Biochemist: How does a nanobody grip a helical surface where hydrophobic side chains lie right beside carboxylates? That is the problem posed by this site on a bacterial HTH arsR-type domain-containing protein.

The target sequence is MSDNKPTMNCDECPHDNCNRKVAKTEVSDDVLYDLAEVFKVFGDSTRIRIISALMDGEMCVYHLSEKLNMGQSAISHQLRILRSAGLVRPRKEGKESYYSLDDEHVEEIFGAGLAHVLHKGGMLDV

The starting nanobody is QVQLQESGGGLVQAGGSLRLSCAASGTPIIIYNWGWYRQAPGKQREWVAGINVLGSPNYADFVKGRFTISRDNAKNTVFLQMNSLKPEDTAVYYCNRASARNREPTGPWGKGTQVTVSS

Predicted structure:
Amino acid sequence: MSDNKPTMNCDECPHDNCNRKVAKTEVSDDVLYDLAEVFKVFGDSTRIRIISALMDGEMCVYHLSEKLNMGQSAISHQLRILRSAGLVRPRKEGKESYYSLDDEHVEEIFGAGLAHVLHKGGMLDV
Amino acid sequence: QVQLQESGGGLVQAGGSLRLSCAASGTPIIIYNWGWYRQAPGKQREWVAGINVLGSPNYADFVKGRFTISRDNAKNTVFLQMNSLKPEDTAVYYCNRASARNREPTGPWGKGTQVTVSS
Repeated sequence: MSDNKPTMNCDECPHDNCNRKVAKTEVSDDVLYDLAEVFKVFGDSTRIRIISALMDGEMCVYHLSEKLNMGQSAISHQLRILRSAGLVRPRKEGKESYYSLDDEHVEEIFGAGLAHVLHKGGMLDV
Repeated sequence: QVQLQESGGGLVQAGGSLRLSCAASGTPIIIYNWGWYRQAPGKQREWVAGINVLGSPNYADFVKGRFTISRDNAKNTVFLQMNSLKPEDTAVYYCNRASARNREPTGPWGKGTQVTVSS
């Protein structure tokens, strides 16, 4: 179906965009695609449980496995996905690999999401 | 703009108790980890206690069993209950947002609140 309206007249626009000053964005569509990919990695209940467990410091695969009651291979698989997305990072100490949240942005995304969920559920007054 | 106001300090005899408050404005406390830090004269500021976004506390060994961190999300306030105070607890106490990875403060500082424990 073709659009038979070759130009939009702002006097006839039903939306509030026509005369509004829009701040220039420095974020390309490629960056927005990457952002969507990051949120897809967040959008898994198992990966959210791992991120939640790391909110109080680093943990090795064994301790994550025990804390979450999951097999170590399943935890390692999820950590590989999280690491690939830049959400966690490893630190080696001898034979052990410890994982932590990659930076403060990961913490902030989790915290804001949790606050939103708690607010919508009536457990947060603000 | 984030502003932090610590209060509740004072002079207390050894064995006594104090409750510190950290009122935050310009930021909701629920979305960050929070920490209490202290700085004695001539010393570096050191981490004392933390509370993560899930409400789970953690403590430095030198205060474990004596201090309790908590928060009230409705009041946008973090607390530190200090019991069994010792002269070596004498310091200015500060709150701040804290990194989950390494407990480093990640926000601006308030003025702190002085705690003085006399023998």

Structural biologist: It has to cover the nonpolar surface without burying charges that lack partners. All the structures and binding effects here come from computation, not from laboratory measurement. Numbering runs sequentially along each chain, with no antibody scheme.

Biochemist: Begin with I30L in CDR1, where the binder's Ile30 rests against the target's Ala115 and Leu124.

Structural biologist: Predicted binding is essentially unchanged. Leucine keeps Ala115 and trades Leu124 for the target's Val126, so this patch seems to accept either hydrophobic shape. The starting nanobody remains the working design.

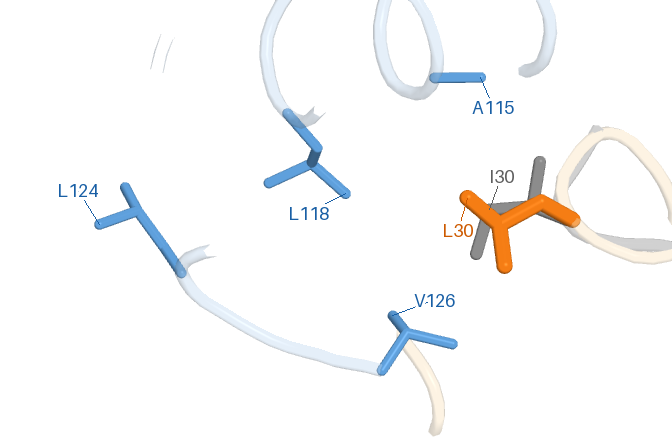
I30L near the target's Ala115, Leu124 and Val126, with the old side chain gray, the new one orange and target residues blue. Only one of the repeated predictions is pictured each time, with dashes for its possible hydrogen bonds; the text goes by what most predictions agree on, which may be fewer bonds.

Biochemist: What about the same swap next door, I31L? Ile31 lies on the target's Gly111 and Ala112.

Structural biologist: Predicted affinity is much lower, and no reliable binding arrangement emerges. Those small residues leave the helix surface exposed, and moving the side chain's branch point outward probably spoils a close fit against it. Ile31 stays.

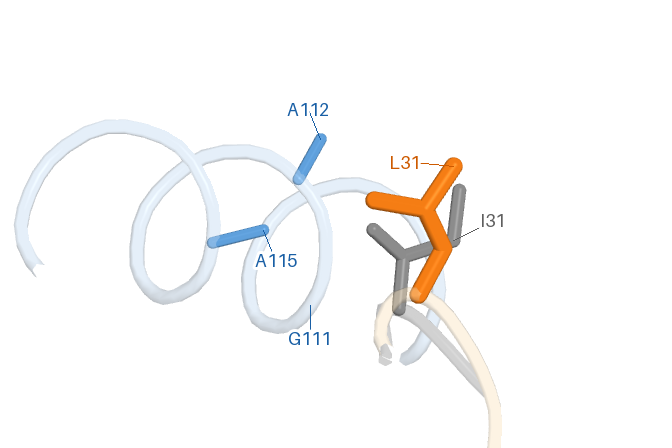
I31L with the target's Gly111, Ala112 and Ala115.

Biochemist: In CDR2, Val53 touches the target's Met55 and Phe110. What does V53D do?

Structural biologist: It is expected to reduce affinity sharply, and the complex can't be modelled with confidence. A carboxylate there would likely shed water without finding a polar partner. Valine is kept.

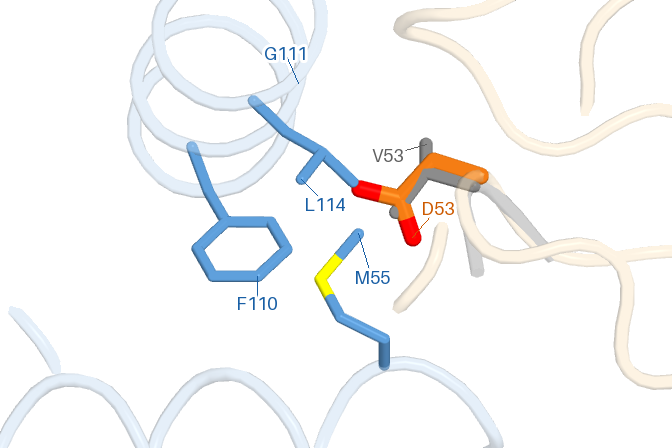
V53D laid onto the earlier design's pose, with the target's Met55, Phe110, Gly111 and Leu114.

Biochemist: P105G changes a CDR3 proline that has no lasting contact with the target.

Structural biologist: Predicted affinity is about the same. Glycine makes no steady contact either, and any added flexibility appears to matter little. The working design keeps proline.

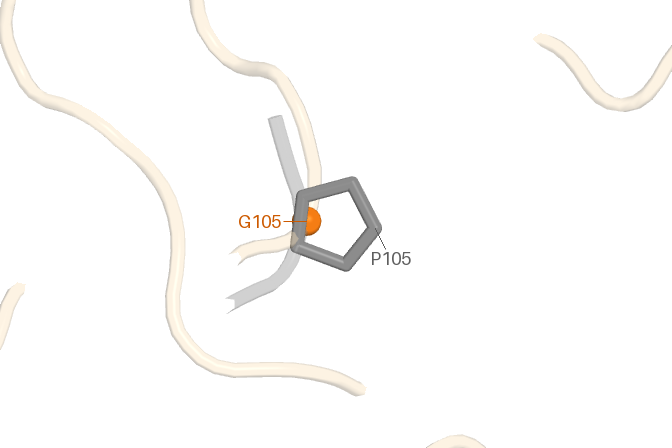
P105G, with no target residue close enough to be drawn.

Biochemist: And R101I? Arg101 in CDR3 leans on the target's Arg89 and Ser100, putting two positive charges close together.

Structural biologist: Predicted binding is reduced, with no dependable placement of the nanobody. Arginine's reach and polar tip may be worth more than the repulsion costs, so it stays.

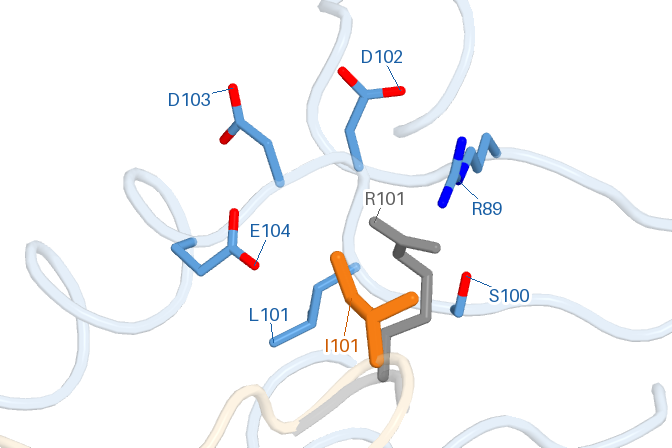
R101I with the target's Arg89 and Ser100 through Glu104.

Biochemist: Take S56H with T106L. Ser56 in CDR2 has no steady partner, while Thr106 in CDR3 sits against the target's Glu104.

Structural biologist: Predicted affinity is higher, and this becomes the working design. His56 packs against the target's Asp56 and hydrogen-bonds to it, while Leu106 still touches Glu104. The binder's Asn33 switches its hydrogen bond from the target's Met55 backbone to Glu107, and the binder's Asn52 takes up that backbone. Its Val53 also reaches the target's Gly111, though its Ala100 loses a backbone bond to the target's Gly57. Histidine's longer reach plausibly helps, but neither substitution can be credited alone.

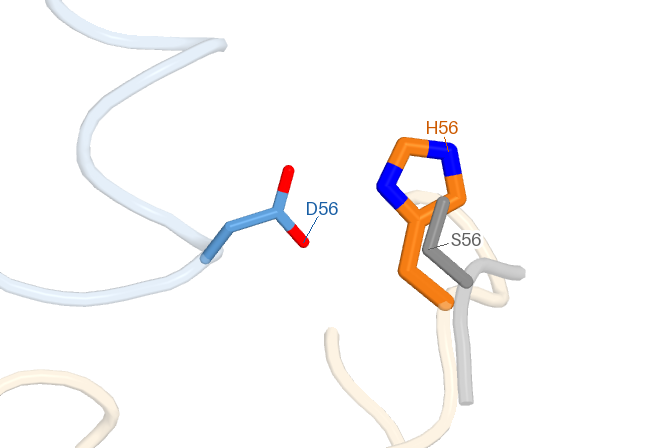
S56H with the target's Asp56.

Biochemist: Back in CDR1, Tyr32 lies against the target's Glu108. How does Y32S fare?

Structural biologist: It is expected to enhance affinity and is carried forward. Serine hydrogen-bonds to Glu108, suggesting that a small, well-placed hydroxyl suits this carboxylate better than a bulky ring does.

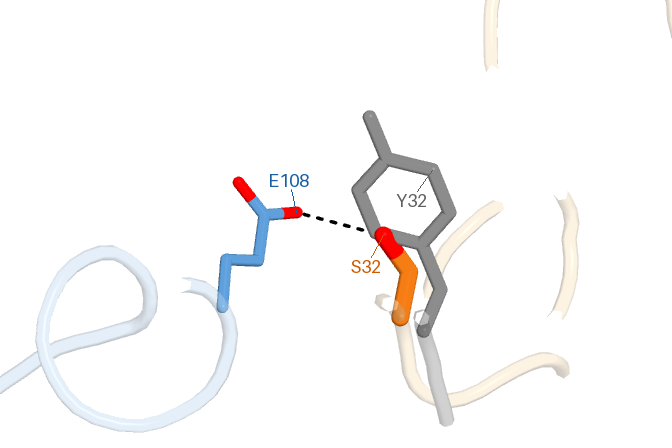
Y32S with the target's Glu108.

Biochemist: Now I31Y with R101Q, replacing the binder's contacts with the target's Gly111 and Ala112, and with its Arg89 and Ser100.

Structural biologist: Predicted affinity falls far below that of the working design, so both are dropped. Tyr31 touches the target's Ala112 and Ala115 but leaves Gly111. Gln101 keeps Ser100 and hydrogen-bonds to the target's Leu54 backbone. The binder's His56 and Ala100 also lose their packing on the target's Asp56 and Glu107, respectively. The ring may be too bulky to lie close to the helix, but either substitution could contribute.

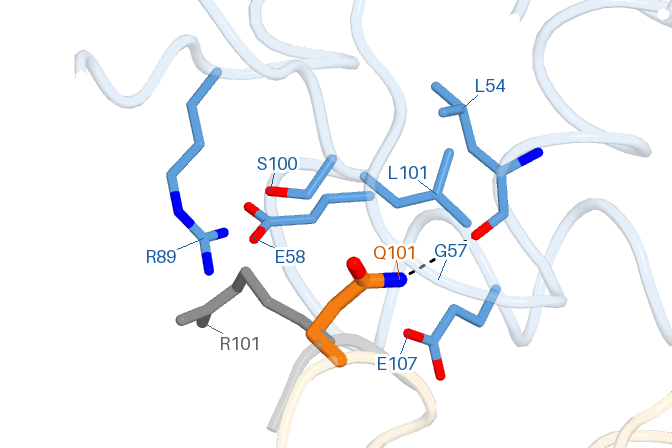
R101Q with target residues including Leu54, Arg89 and Ser100.

Biochemist: What if I31L comes with L106I? The binder's Ile31 covers the target's Gly111 and Ala112, and its Leu106 meets the target's Glu104.

Structural biologist: Predicted binding is greatly reduced, no convincing complex forms in the model, and neither is kept. I31L was very costly alone in the starting nanobody and could account for this, leaving the effect of Ile106 unknown.

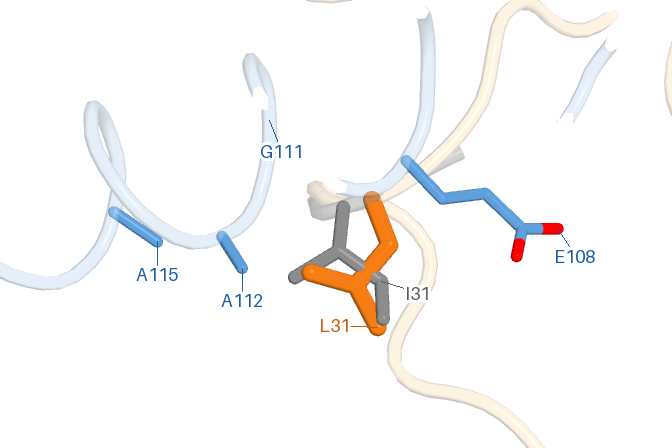
I31L with the target's Glu108, Gly111, Ala112 and Ala115.

Biochemist: I30E puts a charge where the binder's isoleucine meets the target's Ala115 and Leu124.

Structural biologist: That is expected to reduce affinity. Glutamate only grazes the target's Gly111, Ala115 and His119. Since leucine is tolerated, the position seems to need hydrophobic bulk more than an exact shape. Ile30 remains.

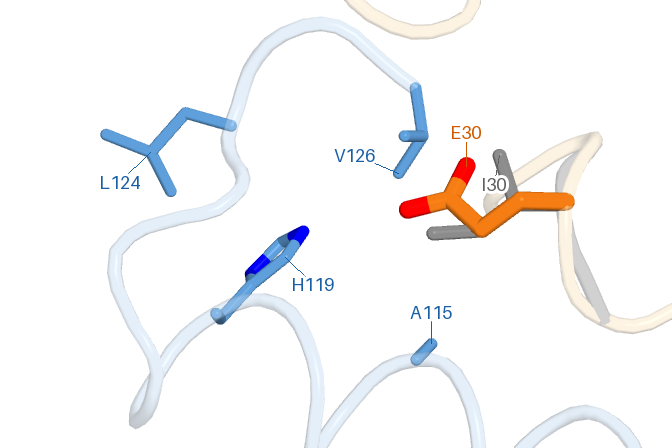
I30E with the target's Ala115, His119, Leu124 and Val126.

Biochemist: Consider N33D with L106T. Asn33 in CDR1 hydrogen-bonds to the target's Glu107, and the binder's Leu106 touches the target's Glu104.

Structural biologist: Predicted affinity is far lower, with no trustworthy binding geometry, and the working design stands. I suspect aspartate, which replaces a hydrogen-bond donor with a negative charge facing glutamate. But returning to threonine also undoes half of an earlier favorable pair, so the cause isn't isolated.

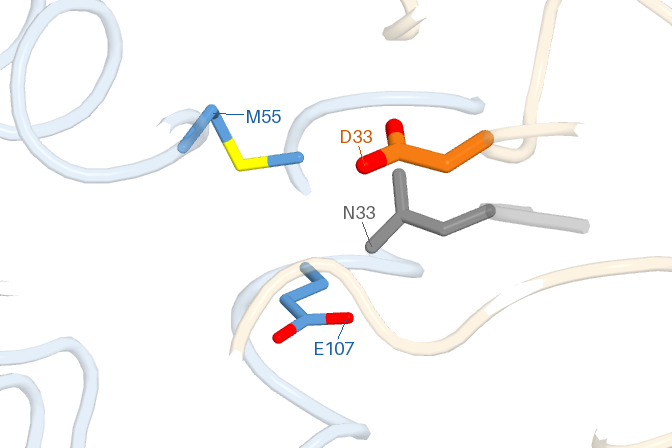
N33D with the target's Met55 and Glu107.

Biochemist: What of L54I in CDR2? In the working design, the binder's Leu54 nestles against the target's Met55 and Phe110.

Structural biologist: Predicted binding is reduced. Isoleucine touches the target's Ser52 and Met55 but misses Phe110, and the binder's Ile30 loses the target's Leu124. Leucine's more distant branch probably reaches the aromatic ring better, and it is retained.

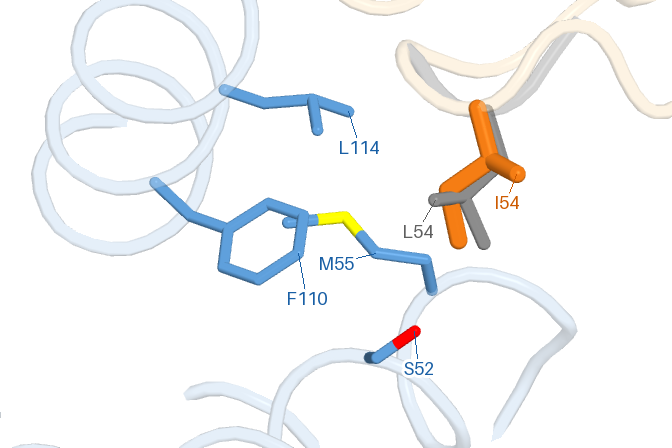
L54I with the target's Ser52, Met55, Phe110 and Leu114.

Biochemist: How about I31M, an unbranched chain at the binder position over the target's Gly111 and Ala112?

Structural biologist: It is expected to reduce affinity severely, and is set aside. Methionine touches both residues, but the binder's Ser32 loses its hydrogen bond to the target's Glu108. The longer chain may shift the loop, so keeping the same partners need not mean keeping the fit.

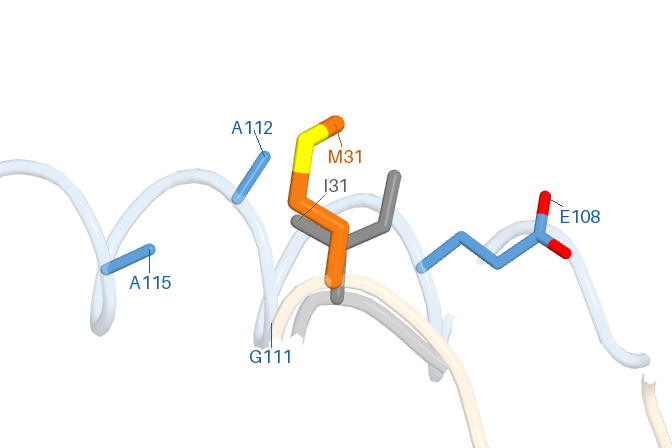
I31M with the target's Glu108, Gly111, Ala112 and Ala115.

Biochemist: Then N52E with A100M. Asn52 in CDR2 hydrogen-bonds to the target's Met55 backbone and Asp56. Ala100 in CDR3 rests on the target's Glu107 and bonds to it through its own backbone.

Structural biologist: The pair gives much lower predicted affinity and no credible docking position, so neither is adopted. Glutamate could repel Asp56, and methionine could crowd a close backbone approach. Their effects can't be separated.

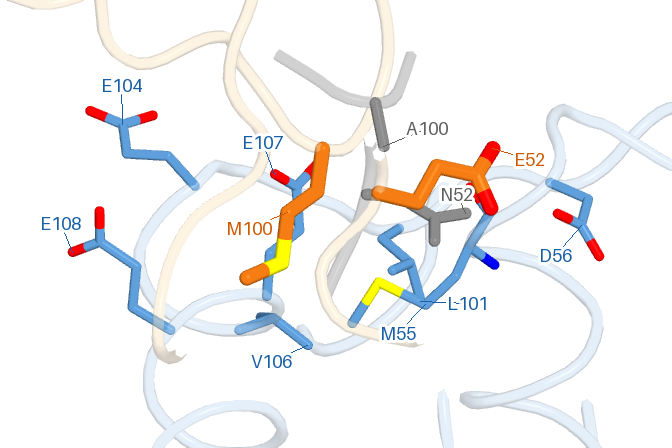
A100M and N52E laid onto the earlier design's pose, with target residues including Met55, Asp56 and Glu107.

Biochemist: I31V shortens the binder's side chain over the target's Gly111 and Ala112 by one carbon. What happens?

Structural biologist: Predicted affinity is lower, though by less than with leucine or methionine. Valine keeps both contacts, and the binder's framework Asn73 picks up the target's Leu124. Branching next to the backbone seems to preserve part of the fit, while isoleucine's extra carbon probably fills the space better. Ile31 stays.

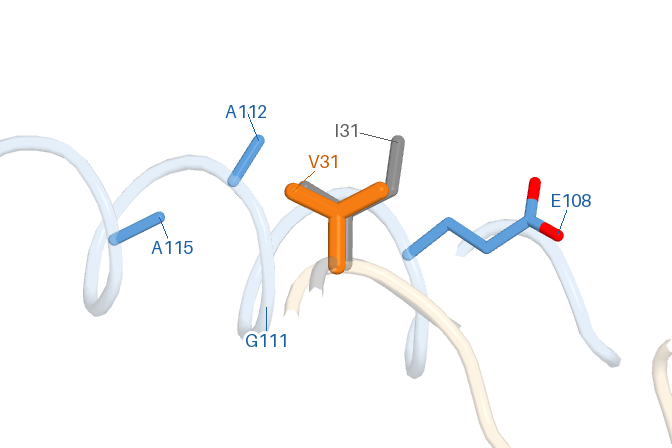
I31V with the target's Glu108, Gly111, Ala112 and Ala115.

Biochemist: In CDR3, Ser99 only brushes the target's Glu107. What does S99L do?

Structural biologist: Predicted binding is improved, and Leu99 joins the working design. It lies against the target's Asp103 and Glu104. The binder's Arg101 gains hydrogen bonds to the backbone of the target's Leu101 and Asp102, and its Ser32 adds packing on the target's Glu108, although its Ala100 stops packing on Glu107. Acidic side chains have nonpolar stems, and leucine probably covers these while helping the loop settle.

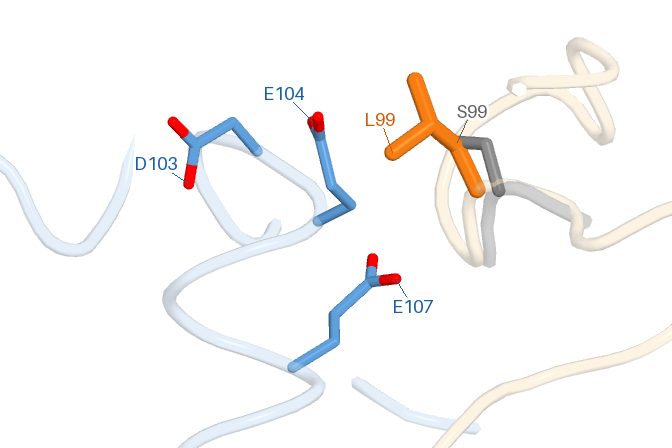
S99L with the target's Asp103, Glu104 and Glu107.

Biochemist: E104R reverses the charge of the binder's own Glu104, a CDR3 residue without a steady target contact.

Structural biologist: Predicted affinity is practically unchanged. Arginine finds no lasting partner either, so it is probably too far from the target's acids to benefit. Glutamate stays.

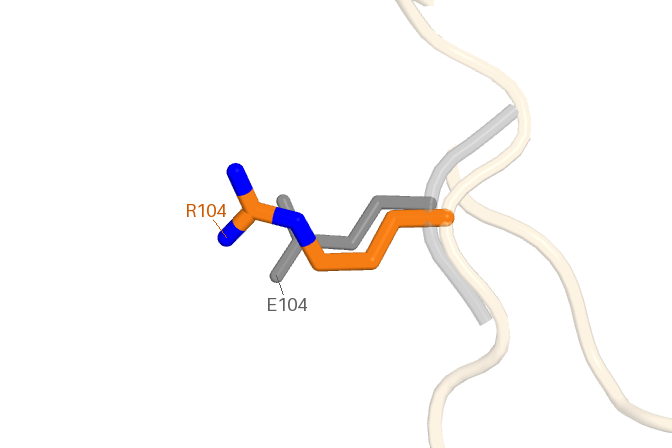
E104R, with no target residue close enough to be drawn.

Biochemist: Which design is best overall?

Structural biologist: The one carrying Y32S, S56H, S99L and T106L. Its predicted affinity is much higher than the starting nanobody's, with moderate confidence in the modelled interface.

Its sequence is QVQLQESGGGLVQAGGSLRLSCAASGTPIIISNWGWYRQAPGKQREWVAGINVLGHPNYADFVKGRFTISRDNAKNTVFLQMNSLKPEDTAVYYCNRALARNREPLGPWGKGTQVTVSS

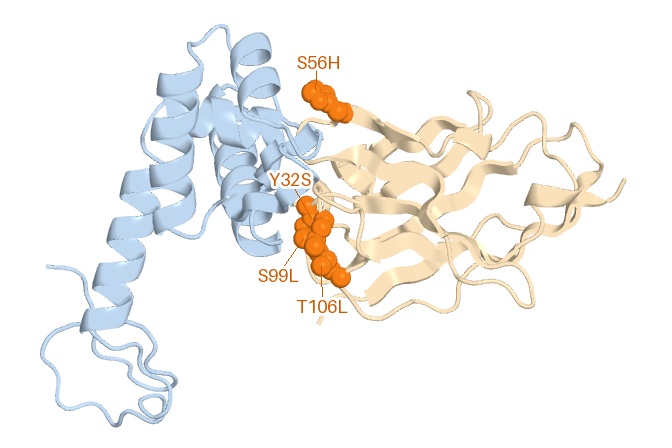
The whole final complex, with the target pale blue, the binder pale orange and side chains that differ from the start as orange spheres.

Biochemist: So what does this target want from a binder?

Structural biologist: The predictions favor closely fitted aliphatic side chains on its hydrophobic surface. The binder's Ile31 suits the target's Gly111 and Ala112 better than any replacement tried. Its Val53 and Leu54 cover the target's Met55 and Phe110, and its position 30 accepts isoleucine or leucine.

For the acidic surface, they favor hydrogen-bond donors: the binder's Ser32 for the target's Glu108, Asn33 for Glu107, and Asn52 and His56 for Asp56, though only Ser32 is supported by a single substitution. The binder's Arg97 also forms a modelled salt bridge with Glu108, but is never varied. Elsewhere in CDR3, the favored design has Leu99 and Leu106 against the target's Glu104, a small Ala100, and Arg101 reaching the target's backbone despite the nearby positive charge.

The predictions argue against acids at binder positions 30 and 53 and, less certainly, at 33 and 52. They also disfavor reshaping Ile31 or Leu54, or swapping Arg101 for isoleucine. The changes tried at binder positions 104 and 105, which lack steady target contacts, offer no predicted gain.